Side-chain replacements in a nanobody against LAMTOR5

The target was the Ragulator complex protein LAMTOR5: MEAALEQHLEDTMKNPSIVGVLCTDSQGLSLGCCGSLSDKHAGVISILPQYAAKLTSDPTDVPVVCLESDNGIVMIQKHDHLTVAVHKVTS

The starting nanobody, numbered sequentially along its chain, was: QLQLVESGGGLVQAGGSMRLSCAASGTVDFLGAGWHRQAPGKQRELVAKIVLDWIVYDDSVKGRFTISRDNTKNTVYLQMNSLKVEDTAVYYCAAVDSSDDRRLYWGQGTQVTVSS

A model of the two together, with the target as the first chain:
């Protein structure tokens, strides 16, 4: 992934509530990460929305996976061949 | 409840240096912290941010400003060198507690005025 992806991840991190971001391909390869999310999360993050899609009846509607815990929310969304995870905290 | 107290602001001549400090009350480990600024008539924008080992700066301050932190004092610093008149703004500290409920906190702000 090129400089445009890196800039997008940095722009996302400018939101004060966002403490981590990760982008991965469909095979779990980390394409870039910032903050609280790192390369070690890429495999699991890439798989979660793929498995969640098995719960829907519409094959074109891949769900957004939200992991809410005491550490905030990790939102995982697949778009085309990329999966983006954003770690957000509340104020 | 976490409180953030900024200090170090004031008046400085262009080309000068200033160091801002942001101290947390109580016992806290920062997951992340940052400095934002708001100039008159503009929206608040990021200046510098540190999360664990990751650091980012706004392009307008790269090479001039340095964010750092001292975990033993629960304090975050912004060293500002080669100050310009356009750096004039209210500077706000923001921090995320690494405790179980991880929340974003803001300080009250400190004025930085750079005169030519």
């Amino acid at each position: 992934m090129e400089a445009a992806l890196e800039q997008h991840l940095e722009d996302t991190m400018k939101n004060p509530s966002i403490v981590g971001v990760l982008c991965t391909d469909s095979q779990g390869l980390s394409l870039g990460c910032c903050g609280s999310l790192s390369d070690k999360h890429a495999g699991v993050i890439s798989i979660l929305p793929q498995y969640a899609a098995k719960l829907t009846s519409d094959p074109t509607d891949v769900p957004v996976v939200c992991l809410e815990s005491d550490n905030g929310i990790v939102m995982i969304q697949k778009h085309d061949h990329l999966t983006v995870a954003v770690h957000k905290v509340t104020s | 409840q976490l409180q953030l107290v900024e200090s170090g602001g004031g008046l400085v001549q262009a080309g000068g240096s200033m160091r801002l400090s942001c101290a947390a009350s109580g016992t806290v480990d920062f997951l992340g912290a940052g400095w934002h600024r708001q100039a008159p008539g503009k929206q608040r924008e990021l200046v510098a941010k540190i999360v664990l080992d990751w650091i980012v700066y706004d392009d307008s301050v790269k090479g001039r400003f340095t964010i750092s932190r001292d975990n033993t004092k629960n304090t975050v610093y912004l060293q500002m060198n080669s100050l310009k008149v356009e750096d004039t703004a209210v500077y706000y500290c923001a921090a995320v507690d690494s405790s179980d409920d991880r929340r974003l906190y803001w300080g009250q702000g400190t004025q930085v005025t750079v005169s030519s």

Every structure and binding outcome described here was predicted by computation, and none was measured.

The first step changed the binder's aspartate 58 to glycine, yielding a nanobody predicted to grip the target about as firmly as the starting design. Neither residue made a lasting contact from this CDR2 position. The starting design remained the reference, the best design so far and the basis for the next replacement.

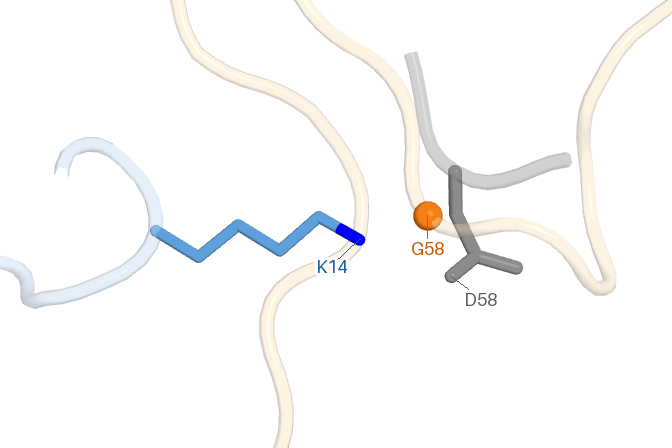
Aspartate 58 (gray, old) to glycine (orange, new), with target Lys14 in blue. Here and below, any dashes link polar atoms that lie close in one sampled model; the text goes by what most predictions agree on, which may be fewer bonds.

With valine 56 changed to isoleucine, predicted binding moved upward relative to the reference. Both side chains rested against Glu10 in a target helix. The contact was the same, but isoleucine's extra carbon may have covered more of the glutamate's nonpolar stem. This variant became the reference.

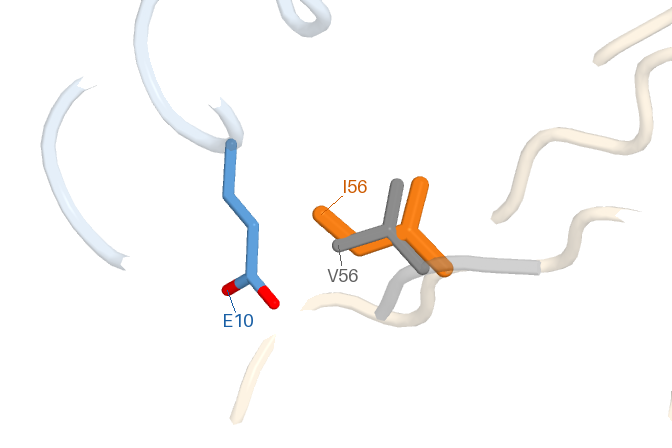
Valine 56 to isoleucine, with target Glu10.

Changing valine 51 to tyrosine together with aspartate 101 to arginine brought a large predicted loss. Val51 in CDR2 had nestled against target Val19, Gly35 and Ser36, whereas Asp101 in CDR3 only grazed target Asp70. The variant could not be placed reliably on the target. Crowding by the tyrosine ring was a plausible cause, although neither replacement was tested alone.

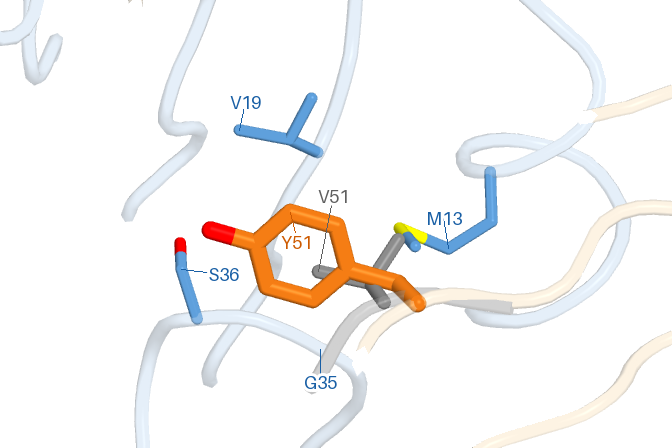
Valine 51 to tyrosine, with target Met13, Val19, Gly35 and Ser36.

Changing lysine 49 to tyrosine gave a binder expected to hold the target far less firmly than the reference. Lys49 had donated hydrogen bonds to the target backbone at Met13, Asn15 and Ile18, where a helix gives way to a loop. No dependable bound structure emerged with tyrosine. A lysine ammonium group can serve several carbonyl oxygens at once, which a hydroxyl on a rigid ring probably could not.

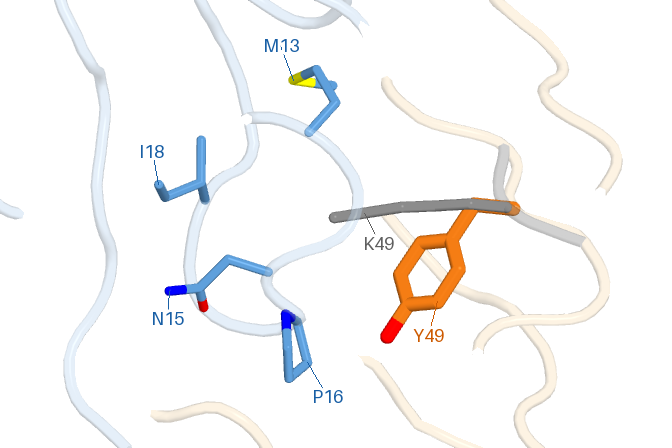
Lysine 49 to tyrosine, overlaid on the earlier pose, with target Met13, Asn15, Pro16 and Ile18.

After the paired replacements of lysine 49 to leucine and arginine 103 to asparagine, modelled binding fell far below the reference, and the binder's placement was uncertain. Arg103 had only brushed target Thr90, so suspicion fell mainly on position 49, where a leucine side chain can form no hydrogen bonds.

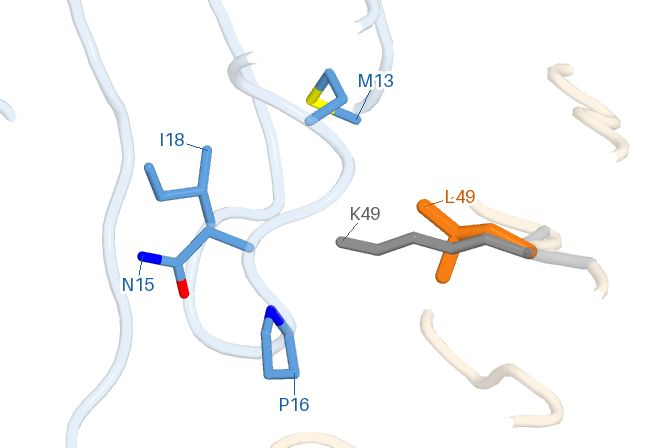
Lysine 49 to leucine, overlaid on the earlier pose, with target Met13, Asn15, Pro16 and Ile18.

The next step combined lysine 49 to tryptophan with leucine 104 to tryptophan, and the computed verdict was a large loss. In the reference, Leu104 lay against target Pro16 and Ser91, and its backbone hydrogen-bonded to that of target Thr90. The variant had no convincing bound arrangement. Removal of the lysine, the bulk of either ring, or both could have been responsible.

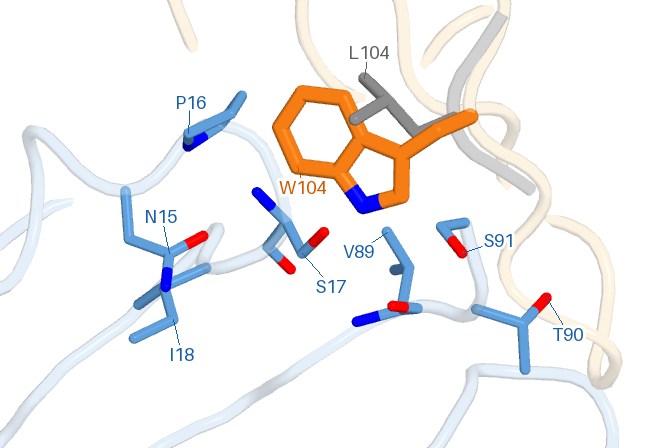
Leucine 104 to tryptophan, overlaid on the earlier pose, with target Asn15 to Ile18 and Val89 to Ser91.

Changing isoleucine 56 to leucine yielded a binder predicted to grip more firmly than the reference. Both isomers leaned on target Glu10, so the contacts alone did not explain the gain. Moving the branch point farther from the backbone may have improved the fit. The Leu56 variant became the reference.

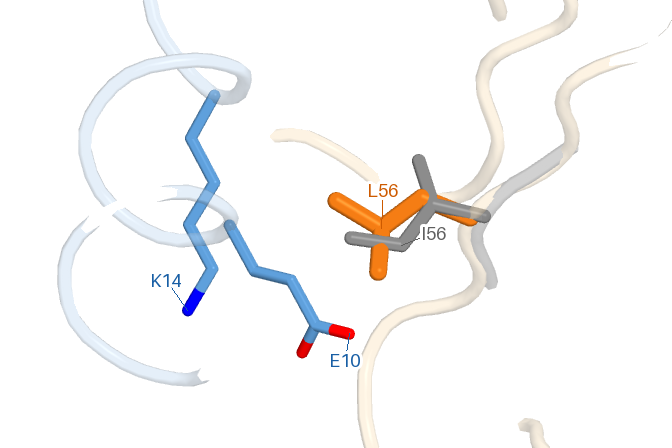
Isoleucine 56 to leucine, with target Glu10 and Lys14.

When lysine 49 was changed to methionine, predicted binding dropped steeply from the reference, and no trustworthy complex was obtained. Methionine resembles lysine in length and flexibility but lacks its charged, hydrogen-donating tip. This suggested that the bonds to the target backbone mattered more than simply filling the space, a reading consistent with the tyrosine, leucine and tryptophan variants.

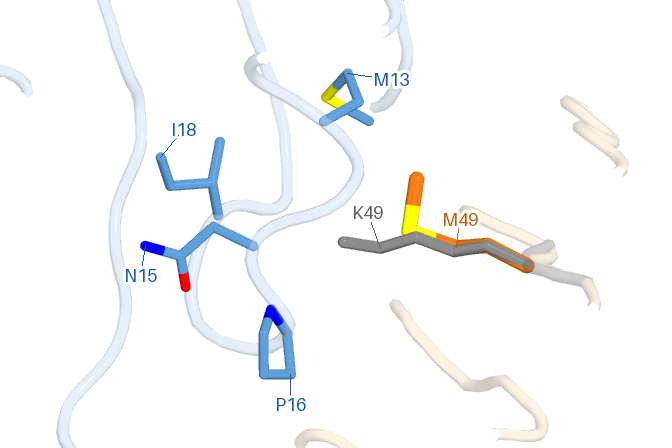
Lysine 49 to methionine, overlaid on the earlier pose, with target Met13, Asn15, Pro16 and Ile18.

For tryptophan 54 to glutamate, the prediction was a heavy loss against the reference. The CDR2 tryptophan had covered target Met13, Cys34 and Gly35. Glutamate still touched Cys34 and hydrogen-bonded to the Gly35 backbone, while the binder's Leu56 picked up contact with Met13. These contacts apparently could not make up for a broad ring lying on a largely nonpolar patch.

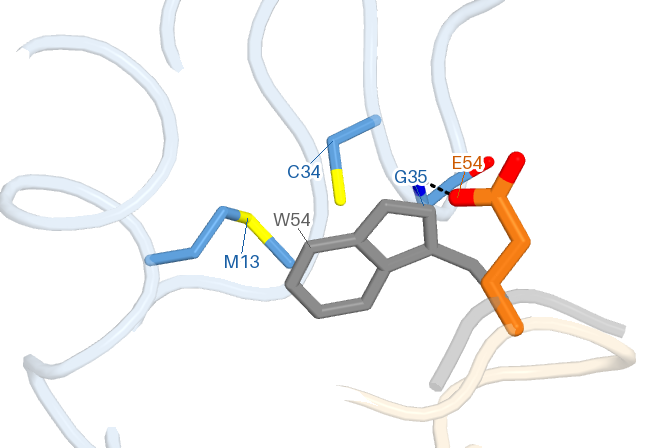
Tryptophan 54 to glutamate, with target Met13, Cys34 and Gly35.

Changing leucine 31 to phenylalanine and arginine 102 to glutamine produced a binder expected to hold on more firmly than the reference. In CDR1, Phe31 kept leucine's contact with target Val19 and also reached target Ser36. In CDR3, Gln102 lay against target Asn71, as arginine had, and added a hydrogen bond between its own backbone and that of target Asp70. Either replacement might have supplied the gain, and both were carried into the new reference.

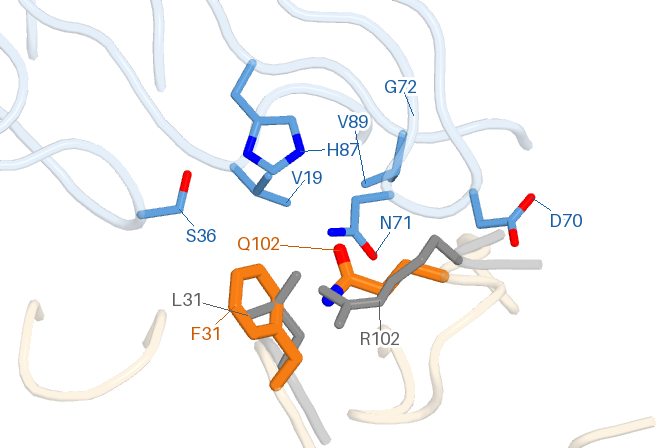
Leucine 31 to phenylalanine and arginine 102 to glutamine, with target residues including Val19, Ser36, Asp70 and Asn71.

With glutamine 102 changed to asparagine, modelled binding moved neither clearly up nor down. The shorter residue lost the backbone bond to target Asp70 but stayed against target Asn71, bonded to its backbone and touched target Val89. The binder's Asp101 also settled against Asp70. The exchanges seemed to balance, and the reference kept Gln102.

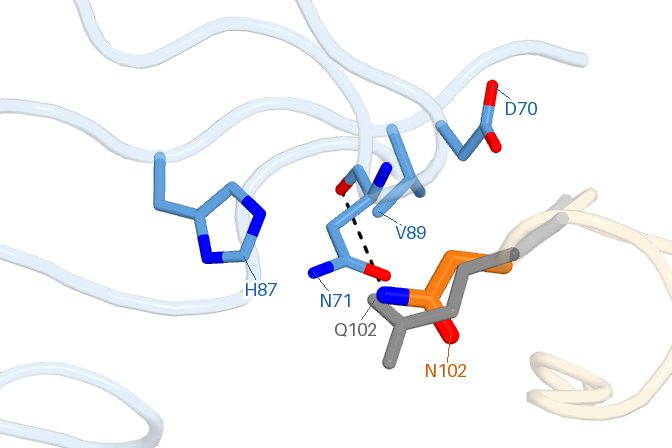
Glutamine 102 to asparagine, with target Asp70, Asn71, His87 and Val89.

Leucine 56 to glycine registered as a predicted loss against the reference. With no side chain, the position no longer held contact with target Glu10. This supported the idea that nonpolar packing there was useful, although glycine's backbone flexibility might also have contributed.

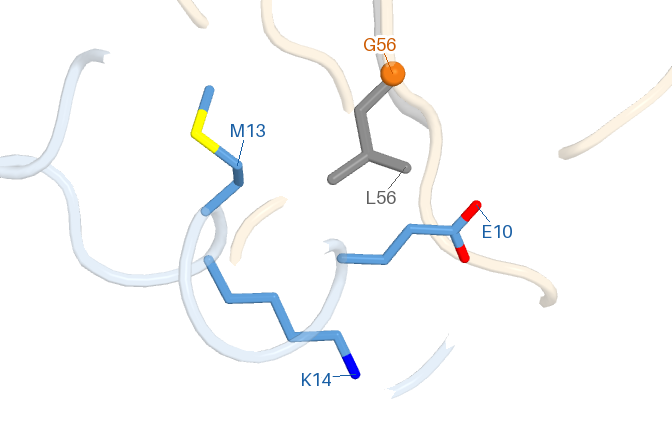
Leucine 56 to glycine, with target Glu10, Met13 and Lys14.

Changing aspartate 100 to arginine yielded a binder with about the same predicted grip as the reference. Aspartate had only skimmed target Asp70, and arginine found no persistent partner despite its opposite charge. The reference was unchanged.

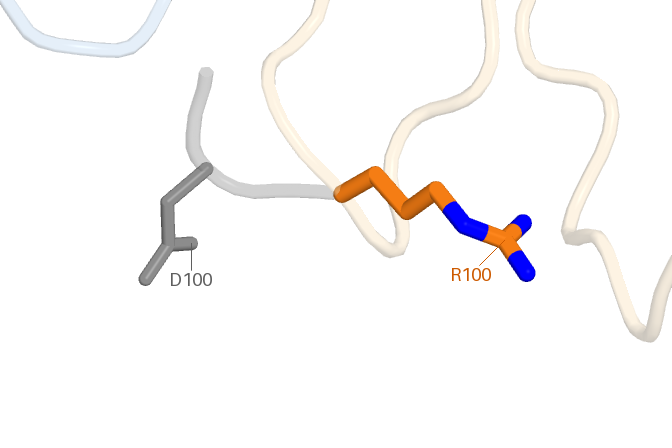
Aspartate 100 to arginine, with the earlier binder overlaid on the new pose and no target residue close enough to show.

After leucine 104 was changed to phenylalanine, computed binding moved downward from the reference. The ring preserved the packing with target Pro16 and Ser91, and the backbone bond to target Thr90 survived, so the contacts offered no clear explanation. A flat, larger side chain may have fitted less comfortably than leucine.

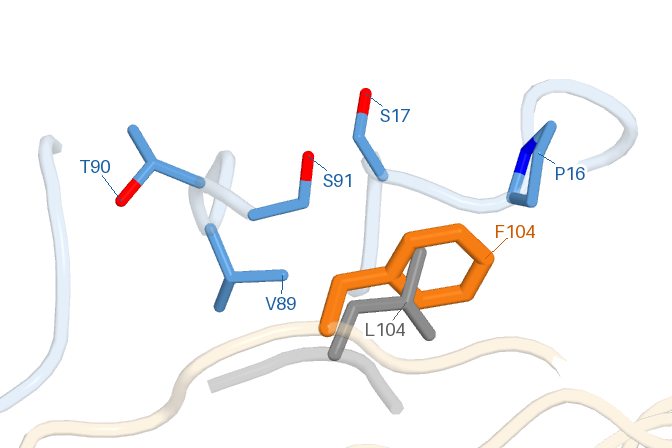
Leucine 104 to phenylalanine, with target Pro16, Ser17, Val89, Thr90 and Ser91.

Aspartate 100 to glutamate was neutral in the prediction, and the reference stood. The longer acid, like the shorter one, made only glancing contact with target Asp70. Together with the arginine result, this suggested that position 100 contributed little to the interface.

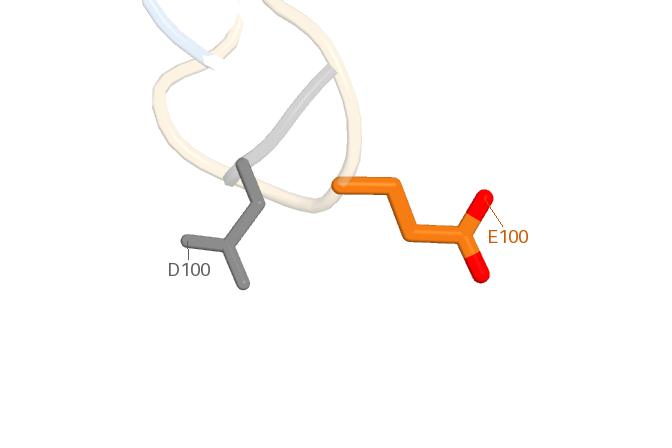
Aspartate 100 to glutamate, with the earlier binder overlaid on the new pose and no target residue close enough to show.

Changing arginine 103 to asparagine and leucine 104 to tyrosine gave a binder predicted to grip far less firmly than the reference. Position 103 remained at the fringe of target Thr90. Tyr104 still met target Pro16 but lost both the contact with target Ser91 and the backbone bond to Thr90. Those losses pointed to the tyrosine, in keeping with the other aromatic variants at this position, though a contribution from Asn103 could not be excluded.

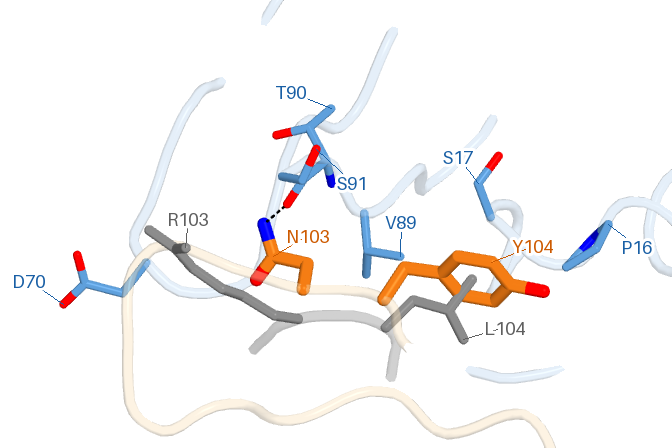
Arginine 103 to asparagine and leucine 104 to tyrosine, with target residues including Pro16, Thr90 and Ser91.

The best design overall differed from the start by Phe31, Leu56 and Gln102. It was predicted to bind far better than the starting nanobody, and its interface was modelled with confidence.

Its sequence was: QLQLVESGGGLVQAGGSMRLSCAASGTVDFFGAGWHRQAPGKQRELVAKIVLDWILYDDSVKGRFTISRDNTKNTVYLQMNSLKVEDTAVYYCAAVDSSDDQRLYWGQGTQVTVSS

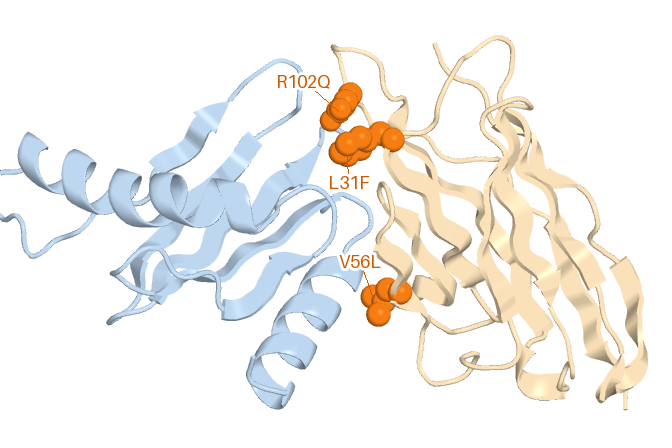
The final complex, with the target in pale blue, the binder in pale orange and the side chains that differ from the start as orange spheres.

Against LAMTOR5, the predictions favored a binder with lysine at 49 to hydrogen-bond to the target backbone at Met13, Asn15 and Ile18, and tryptophan at 54 to cover target Met13, Cys34 and Gly35. They preferred leucine at 56 against target Glu10, and leucine at 104 against target Pro16 and Ser91. A compact valine probably suited position 51. Phenylalanine at 31 and glutamine at 102 were favored as a pair, with asparagine serving about equally well at 102. The binder's His36 and Trp106 on target Pro16, Leu46 on target Lys14 and Val96 on target Val89 completed the interface but were never varied.

The predictions argued against giving up the ammonium group at 49, placing an acid at 54, removing the side chain at 56, or introducing an aromatic ring at 104 and, less certainly, at 51. The replacements tried at binder positions 58 and 100 made little predicted difference.